Mutating a nanobody against a BppU N-terminal domain-containing protein

The target, a BppU N-terminal domain-containing protein from Streptosporangiaceae: MAGIYRLKIDQGSTVKRALRWLRNGVPVDLTGAKARMEIRTSAGGTLLHRLDTINGGLVLGGTDGTIQILIPAAASTAWGTLQGVYDLEVIFPDETVTRLIQGTVAISAEVTTGE

The starting nanobody, numbered sequentially along its chain: QVKLEESGGGLVQAGGSLRLSCAASERLFDNSSVAWFRQAPGAEREFVAVIYWRDGSTYYADSVKGRFTISRDNAKVTVYLQMNNLKREDTAVYFCAVLRLIPVDDGIIIYDYWGQGTQVTVSS

Predicted complex (target, then binder):
């Protein structure tokens, strides 16, 4: 079961979103876990961006049950004004995969372009 | 703190029906979804069905589509799983789970709550 969360991204801005996952009131222990998240134009569509625990786009907080989503400004500058979809999956050390959240991505075009 | 109480499990012959109930200890609202999962012996826990509280929309695993129906009773804060045309493959412990998303300044807090499970056994 995945939560539905709409992700709003201003193109050309750094995106930081903090997730905290509690199960029965207790932070979920993410020690040793991995995570991955793909943003695509549609299910099965063109990949816009991939975040994971290897490339630093997702940072897990161990026993605090936290996941930080980090999208650099340069990544979204290339996307244009698109609507997209995403899901975020957590992979535990026993290889259990949990799809934690999913939803749409609303991407707003930047007016000011920096160089 | 949300507590979940499943009921309605039991032994049933193949082709029969059961209705599972999941009662929450407090009111659940628009930012919540309620799902049923099941776990057969020696298998991983698998998704069965979900209902989203905001609009009542539902989704089902392919293995149960057309046979199982998830529904809610807003007056009692109860979610049901009507299971028809039961097969041996439906034998499992069935778990009710609630997921609630609370927006905060720069993110969300994700609460999930799980019941203890109720056994469903389908005999030939």
């Amino acid at each position: 079961m995945a939560g539905i969360y709409r992700l709003k991204i201003d193109q050309g801005s750094t995106v930081k979103r903090a997730l905290r996952w509690l199960r029965n009131g207790v932070p979920v222990d993410l020690t040793g876990a991995k995570a991955r998240m793909e943003i695509r134009t549609s299910a099965g569509g063109t990949l816009l961006h991939r975040l994971d625990t290897i490339n630093g786009g997702l940072v897990l907080g161990g026993t605090d049950g936290t996941i930080q989503i980090l999208i650099p400004a340069a990544a979204s500058t290339a996307w244009g004004t698109l609507q997209g979809v995403y899901d975020l999956e957590v992979i535990f050390p026993d290889e259990t995969v949990t799809r934690l959240i999913q939803g749409t991505v609303a991407i707003s075009a930047e007016v000011t372009t920096g160089e | 703190q949300v507590k979940l109480e499943e009921s309605g499990g039991g032994l049933v012959q193949a082709g029969g029906s059961l209705r599972l109930s999941c009662a929450a200890s407090e009111r659940l609202f628009d930012n919540s979804s309620v799902a049923w999962f099941r776990q057969a012996p020696g298998a991983e826990r698998e998704f069965v069905a979900v209902i989203y509280w905001r609009d009542g929309s539902t989704y089902y695993a392919d293995s149960v589509k057309g046979r199982f129906t998830i529904s809610r009773d807003n007056a009692k804060v109860t979610v049901y799983l009507q299971m028809n045309n039961l097969k041996r493959e439906d034998t499992a412990v069935y778990f009710c789970a609630v997921l609630r998303l609370i927006p905060v300044d720069d993110g969300i807090i994700i609460y999930d709550y799980w019941g203890q499970g109720t056994q469903v056994t389908v005999s030939s």

All structures and mutation effects here come from computer prediction, not from measurement.

Problem. The binder's CDR3 loop takes four mutations: L to R at position 99, I to P at 110, Y to F at 111 and D to G at 112. L99 contacts target M1 and Y111 target L22. I110 and D112 pair backbones with target R20, L22 and N24, and D112 forms a salt bridge with target R23. Is the variant predicted to lose affinity?

Solution. Yes, heavily, and no reliable pose emerges. Proline lacks a backbone NH and glycine cannot form the salt bridge, so either could be responsible. The starting design remains the parent sequence.

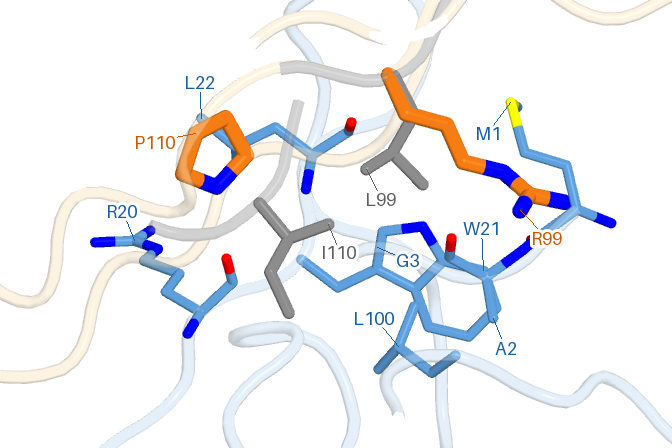
I to P at 110 and L to R at 99, laid onto the earlier pose near target M1 and R20 to L22, with old side chains gray, new ones orange and target residues blue. Here and below, any dashes link polar atoms that lie close in one sampled model; some don't hold up in repeat predictions, and the text doesn't count them.

Problem. Binder L101 rests against target loop residues G3, I4 and Y5, while D106 bonds backbone to backbone with target A18. With L to M at position 101 and D to R at 106, would you expect a stronger or weaker binder?

Solution. Neither; predicted binding is comparable, and the parent sequence stays. Methionine keeps the hydrophobic contacts and also reaches target I101. R106 keeps the backbone bond, which probably explains why reversing its charge is tolerated.

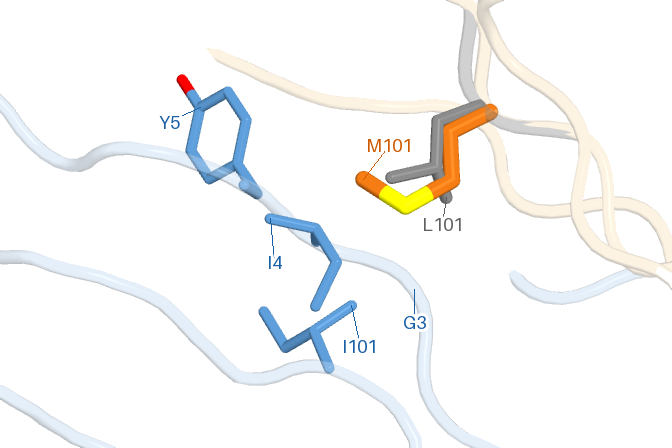
L to M at 101 beside target G3, I4, Y5 and I101.

Problem. The mutations are Y to N at position 52, L to F at 101 and D to F at 112. Binder Y52, in CDR2, touches target I4 and hydrogen-bonds to the target A2 backbone; D112 engages target W21 and R23. Which word fits the predicted binding, stronger or weaker?

Solution. Weaker, by far, with no dependable pose, so the variant is dropped. Phenylalanine cannot replace the polar bonds of D112, though the other mutations may also matter.

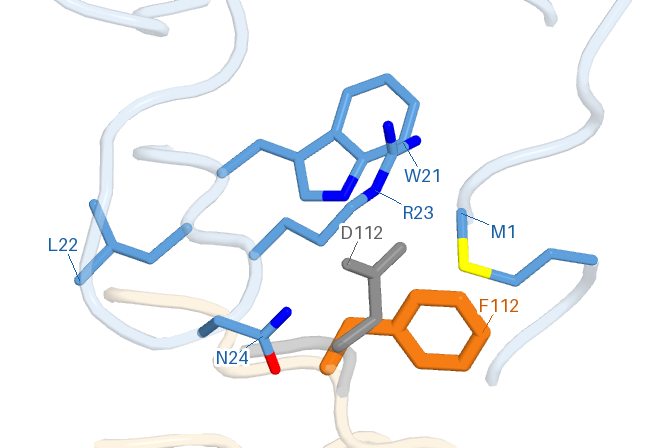
D to F at 112 near target W21, L22, R23 and N24.

Problem. Consider Y to F at position 52 and L to D at 101, both at the target's N-terminal loop. Does the variant lose predicted affinity?

Solution. Yes, a great deal, and the parent sequence stands. The model cannot place the binder with confidence. Removing the Y52 hydroxyl and putting a charge against target I4 and Y5 are both plausible causes.

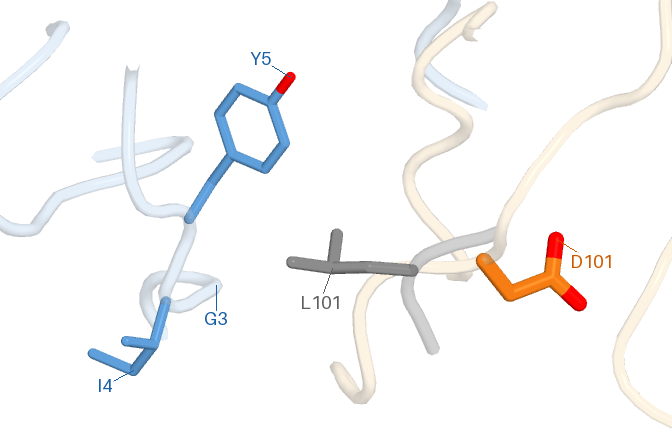
L to D at 101 beside target G3, I4 and Y5.

Problem. Binder V104 has no steady contact, I109 only grazes target R20 and L22, and L101 lies on the target loop. Would L to E at position 101, V to L at 104 and I to N at 109 give a stronger or weaker predicted binder?

Solution. Much weaker, again without a trustworthy pose, and nothing is kept. A second setback involving an acid at 101 suggests that this patch prefers a hydrophobic partner.

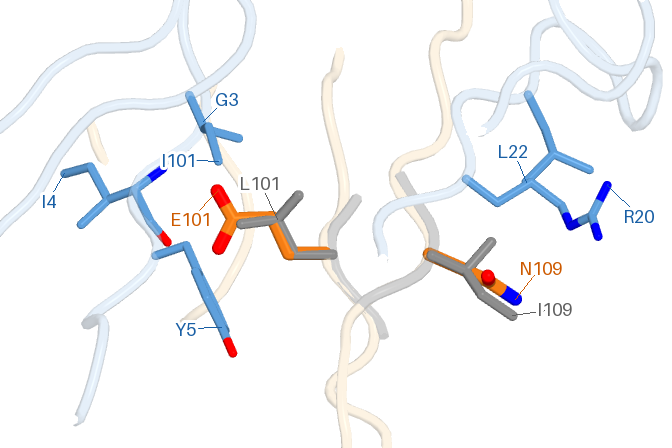
L to E at 101 and I to N at 109 near target G3 to Y5, R20 and L22.

Problem. Take I to D at position 109, at the edge of target R20 and L22, and Y to H at 111, which lies against target L22. Pick the word for the predicted binding: stronger or weaker?

Solution. Stronger, and this becomes the parent sequence. D109 settles against both target residues and forms a salt bridge with R20, while H111 keeps its contact. The charge pairing may help, but the histidine's share is not isolated.

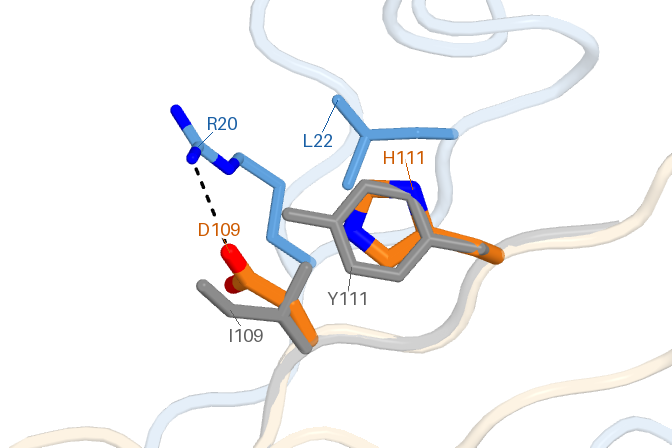
I to D at 109 and Y to H at 111 beside target R20 and L22.

Problem. Binder D106 and I108 pair backbones with the target strand at A18, and I108 also bonds to target R20 and touches Y5 and L19. Do D to N at position 106 and I to V at 108 cost predicted affinity?

Solution. No, it is preserved, and the parent sequence is unchanged. N106 adds a hydrogen bond to the target K16 backbone, while the shorter V108 loses target L19. The strand pairing survives and probably matters more.

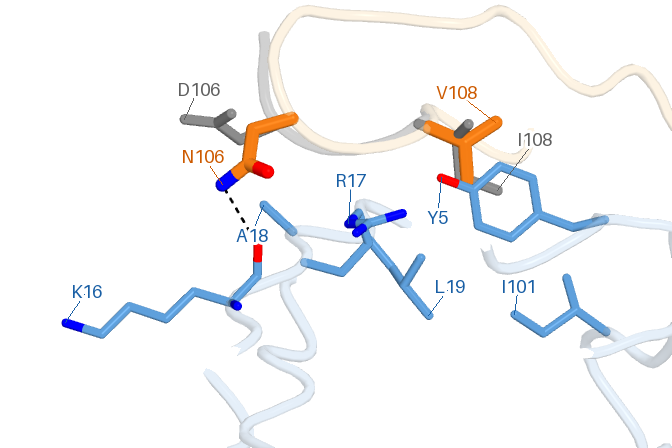
I to V at 108 and D to N at 106 near target Y5 and K16 to L19.

Problem. The mutations are S to K at position 33, P to I at 103, I to V at 108 and I to Y at 110. Binder S33, in CDR1, brushes target M1, P103 has no steady partner, I108 touches target Y5 and L19, and I110 meets target W21, L100 and I101. Would you expect a stronger or weaker binder?

Solution. Stronger, by prediction, and all four are carried forward. K33 contacts target M1 and bonds to the A2 backbone, I103 reaches target Y5, and V108 holds the old contacts. Y110 stays against target W21 and L100 while bonding to the M1 backbone. Binder V50 and Y52 lose their contacts, but the new grip on the target's N-terminus seems to outweigh that.

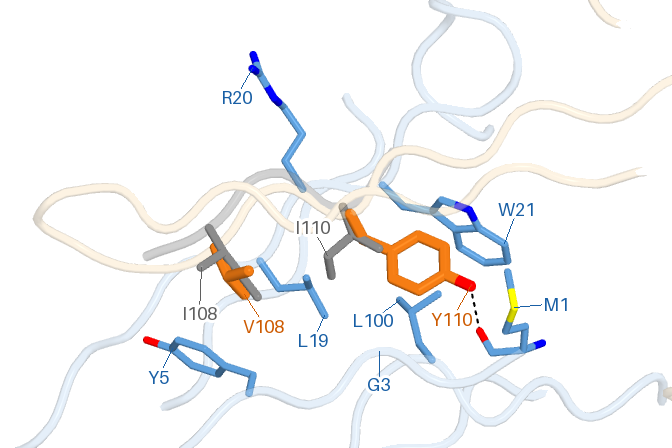
I to Y at 110 and I to V at 108 among target M1, Y5, L19, W21 and L100.

Problem. Binder L99 touches target M1, L101 now touches target G3 and I4, and D106 pairs with target A18. After L to F at position 99, L to I at 101 and D to N at 106, is predicted binding stronger or weaker?

Solution. Stronger, giving a new parent sequence. F99 stays on target M1, which binder V50 also regains. Binder I101 meets target G3 and Y5, and N106 bonds to the target K16 backbone. Since N106 appeared earlier without a gain, a better hydrophobic fit is the likelier explanation.

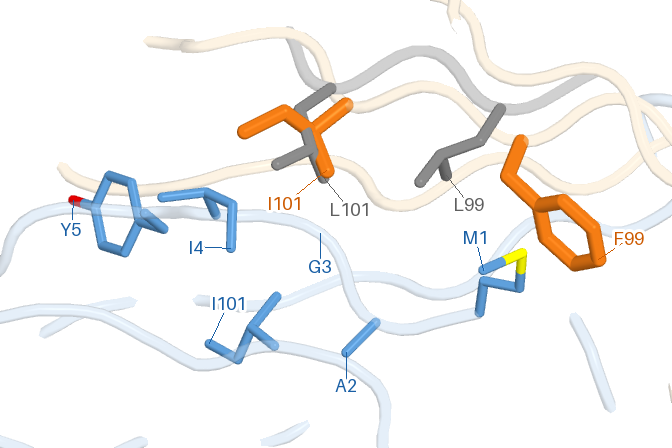
L to I at 101 and L to F at 99 beside target M1 to Y5.

Problem. Binder V108 and Y110 pair with the target strand, with D109 bridging to target R20 between them. Is affinity predicted to fall with V to G at position 108, D to N at 109 and Y to P at 110?

Solution. Yes, steeply, so the variant is discarded. G108 loses target Y5 and L19, N109 gives up the salt bridge, and P110 no longer bonds to target M1. Both 108 and 110 lose their backbone bonds to target R20, suggesting that glycine and proline fray the pairing.

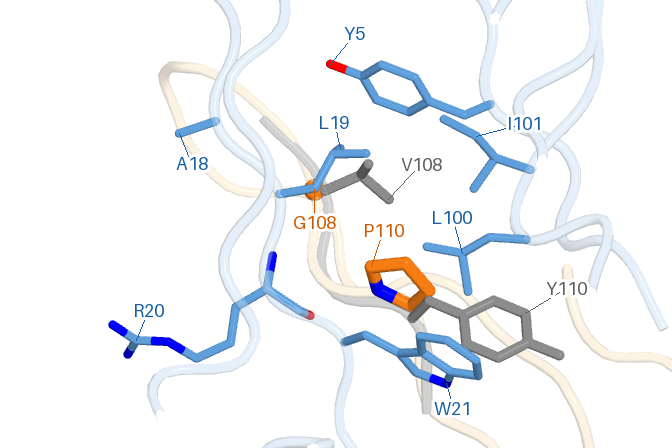
Y to P at 110 and V to G at 108 near target Y5, A18 to W21 and L100.

Problem. Binder Y110 spans target M1 to G3, W21 and L100, and H111 touches target L22. Would Y to I at position 110 and H to Y at 111 make a stronger or weaker predicted binder?

Solution. Far weaker, although both are starting residues, and the parent sequence holds. The pose shifts. I110 keeps the backbone pairing and contacts target L19, L100 and I101, but misses the N-terminus and W21; Y111 still touches target L22. The mutations accumulated since may depend on the tyrosine's reach at 110.

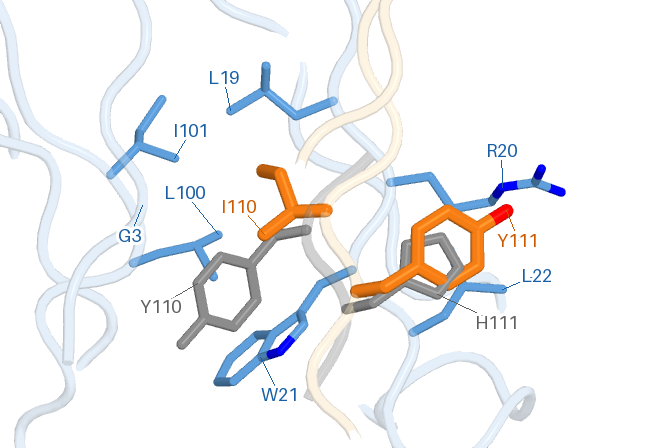
Y to I at 110 and H to Y at 111 near target G3, L19 to L22 and L100.

Problem. Binder F99 lies on target M1, Y110 links the target's N-terminus and strands, and Y113 rests on target N24. For F to Y at position 99, Y to A at 110 and Y to L at 113, which word fits predicted binding, stronger or weaker?

Solution. Weaker, by a wide margin, and none is retained. Y99 keeps target M1, while L113 scarcely reaches target N24. A110 keeps its backbone bonds but otherwise touches only target L100, so pairing without the large side chain appears insufficient.

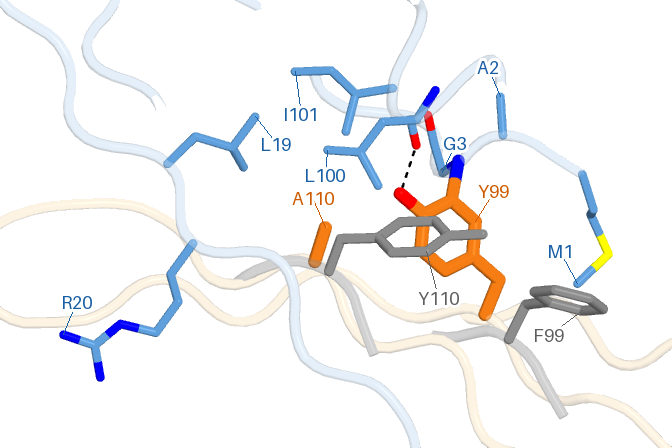
Y to A at 110 and F to Y at 99 near target M1 to G3, L19 and L100.

Problem. The mutations are I to E at position 101, N to D at 106, V to I at 108 and D to N at 109. The old residues cover target G3, Y5, K16 and A18 to R20. Does the variant lose predicted affinity?

Solution. Yes, severely, and it is set aside. The binder docks differently: E101 forms a salt bridge with target R20, I108 moves to target G3 and I4, and 106 and 109 lose steady contact. The acid at 101 may favor this rearrangement at the expense of strand pairing.

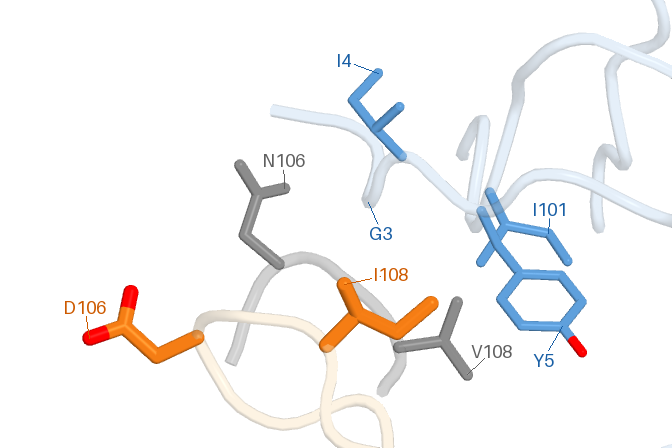
V to I at 108 and N to D at 106 near target G3 to Y5, with the old binder laid onto the variant's pose.

Problem. Binder D109 forms a salt bridge with target R20, and Y113 touches target N24. With D to K at position 109 and Y to N at 113, would you expect a stronger or weaker binder?

Solution. Neither; the prediction is about equal, and the parent sequence stays. K109 retains only target L22, and N113 makes little contact. Binder Q1 gains contacts with target N24 and G25, perhaps compensating. The R20 salt bridge appears dispensable here.

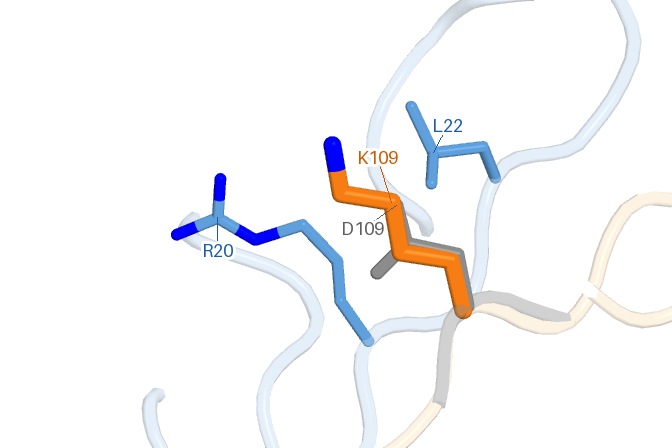
D to K at 109 beside target R20 and L22.

Problem. Binder I101 touches target G3 and Y5, while D112 bonds to target W21 and R23. After I to L at position 101 and D to S at 112, is predicted binding stronger or weaker?

Solution. Weaker, so neither is kept. L101 makes the same contacts. S112 keeps its backbone pairing but loses the hydrogen bond and salt bridge, and binder Y110 slips off target W21. The missing carboxylate is the likelier cause.

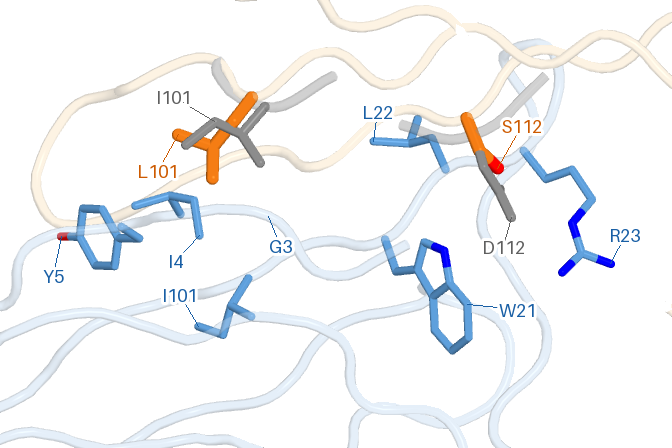
D to S at 112 and I to L at 101 near target G3 to Y5 and W21 to R23.

Problem. Binder G107 skims target Y5, R17 and A18, and binder I101 touches target G3 and Y5. Do I to V at position 101 and G to L at 107 reduce predicted affinity?

Solution. Yes, and the parent sequence remains. L107 gains target A18 and R20, but V101 loses target Y5 and binder D112 no longer bonds to target W21. Valine may be too short, or leucine may strain the loop.

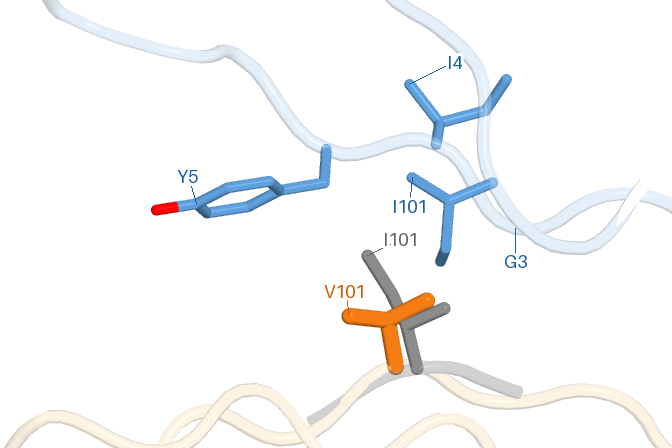
I to V at 101 beside target G3, I4, Y5 and I101.

The best design, predicted to bind far better than the start and with a confidently modelled interface, is: QVKLEESGGGLVQAGGSLRLSCAASERLFDNSKVAWFRQAPGAEREFVAVIYWRDGSTYYADSVKGRFTISRDNAKVTVYLQMNNLKREDTAVYFCAVFRIIIVDNGVDYHDYWGQGTQVTVSS

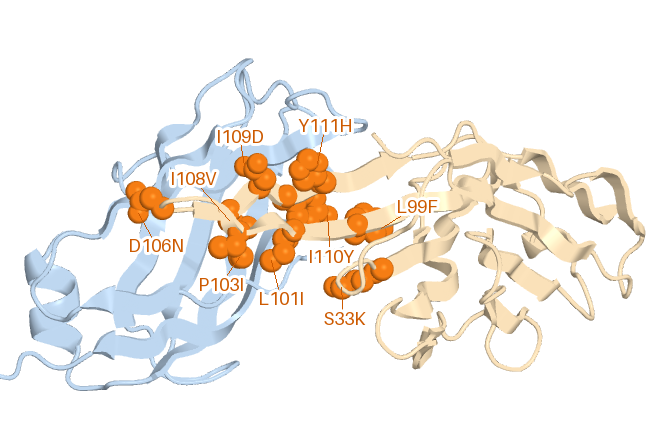
The final complex, with the target pale blue, the binder pale orange and mutated side chains as orange spheres.

The predictions favor a CDR3 whose positions 106, 108, 110 and 112 pair backbones with the target from A18 to N24. They favor tyrosine at 110, linking target M1 to W21 and L100, and aspartate at 112, facing target W21 and R23. Hydrophobic side chains suit the target's N-terminal loop: F at 99 against M1, and I at 101 and 103 and V at 108 against Y5. Binder K33, D109 and H111 accompany gains, though none is tested alone, and positions 106, 109 and 113 tolerate some variety.

The predictions disfavor variants with an acid at 101, glycine or proline in the paired strand, asparagine at 109, a smaller replacement for Y110 or the loss of D112, although each of these is seen only alongside other mutations.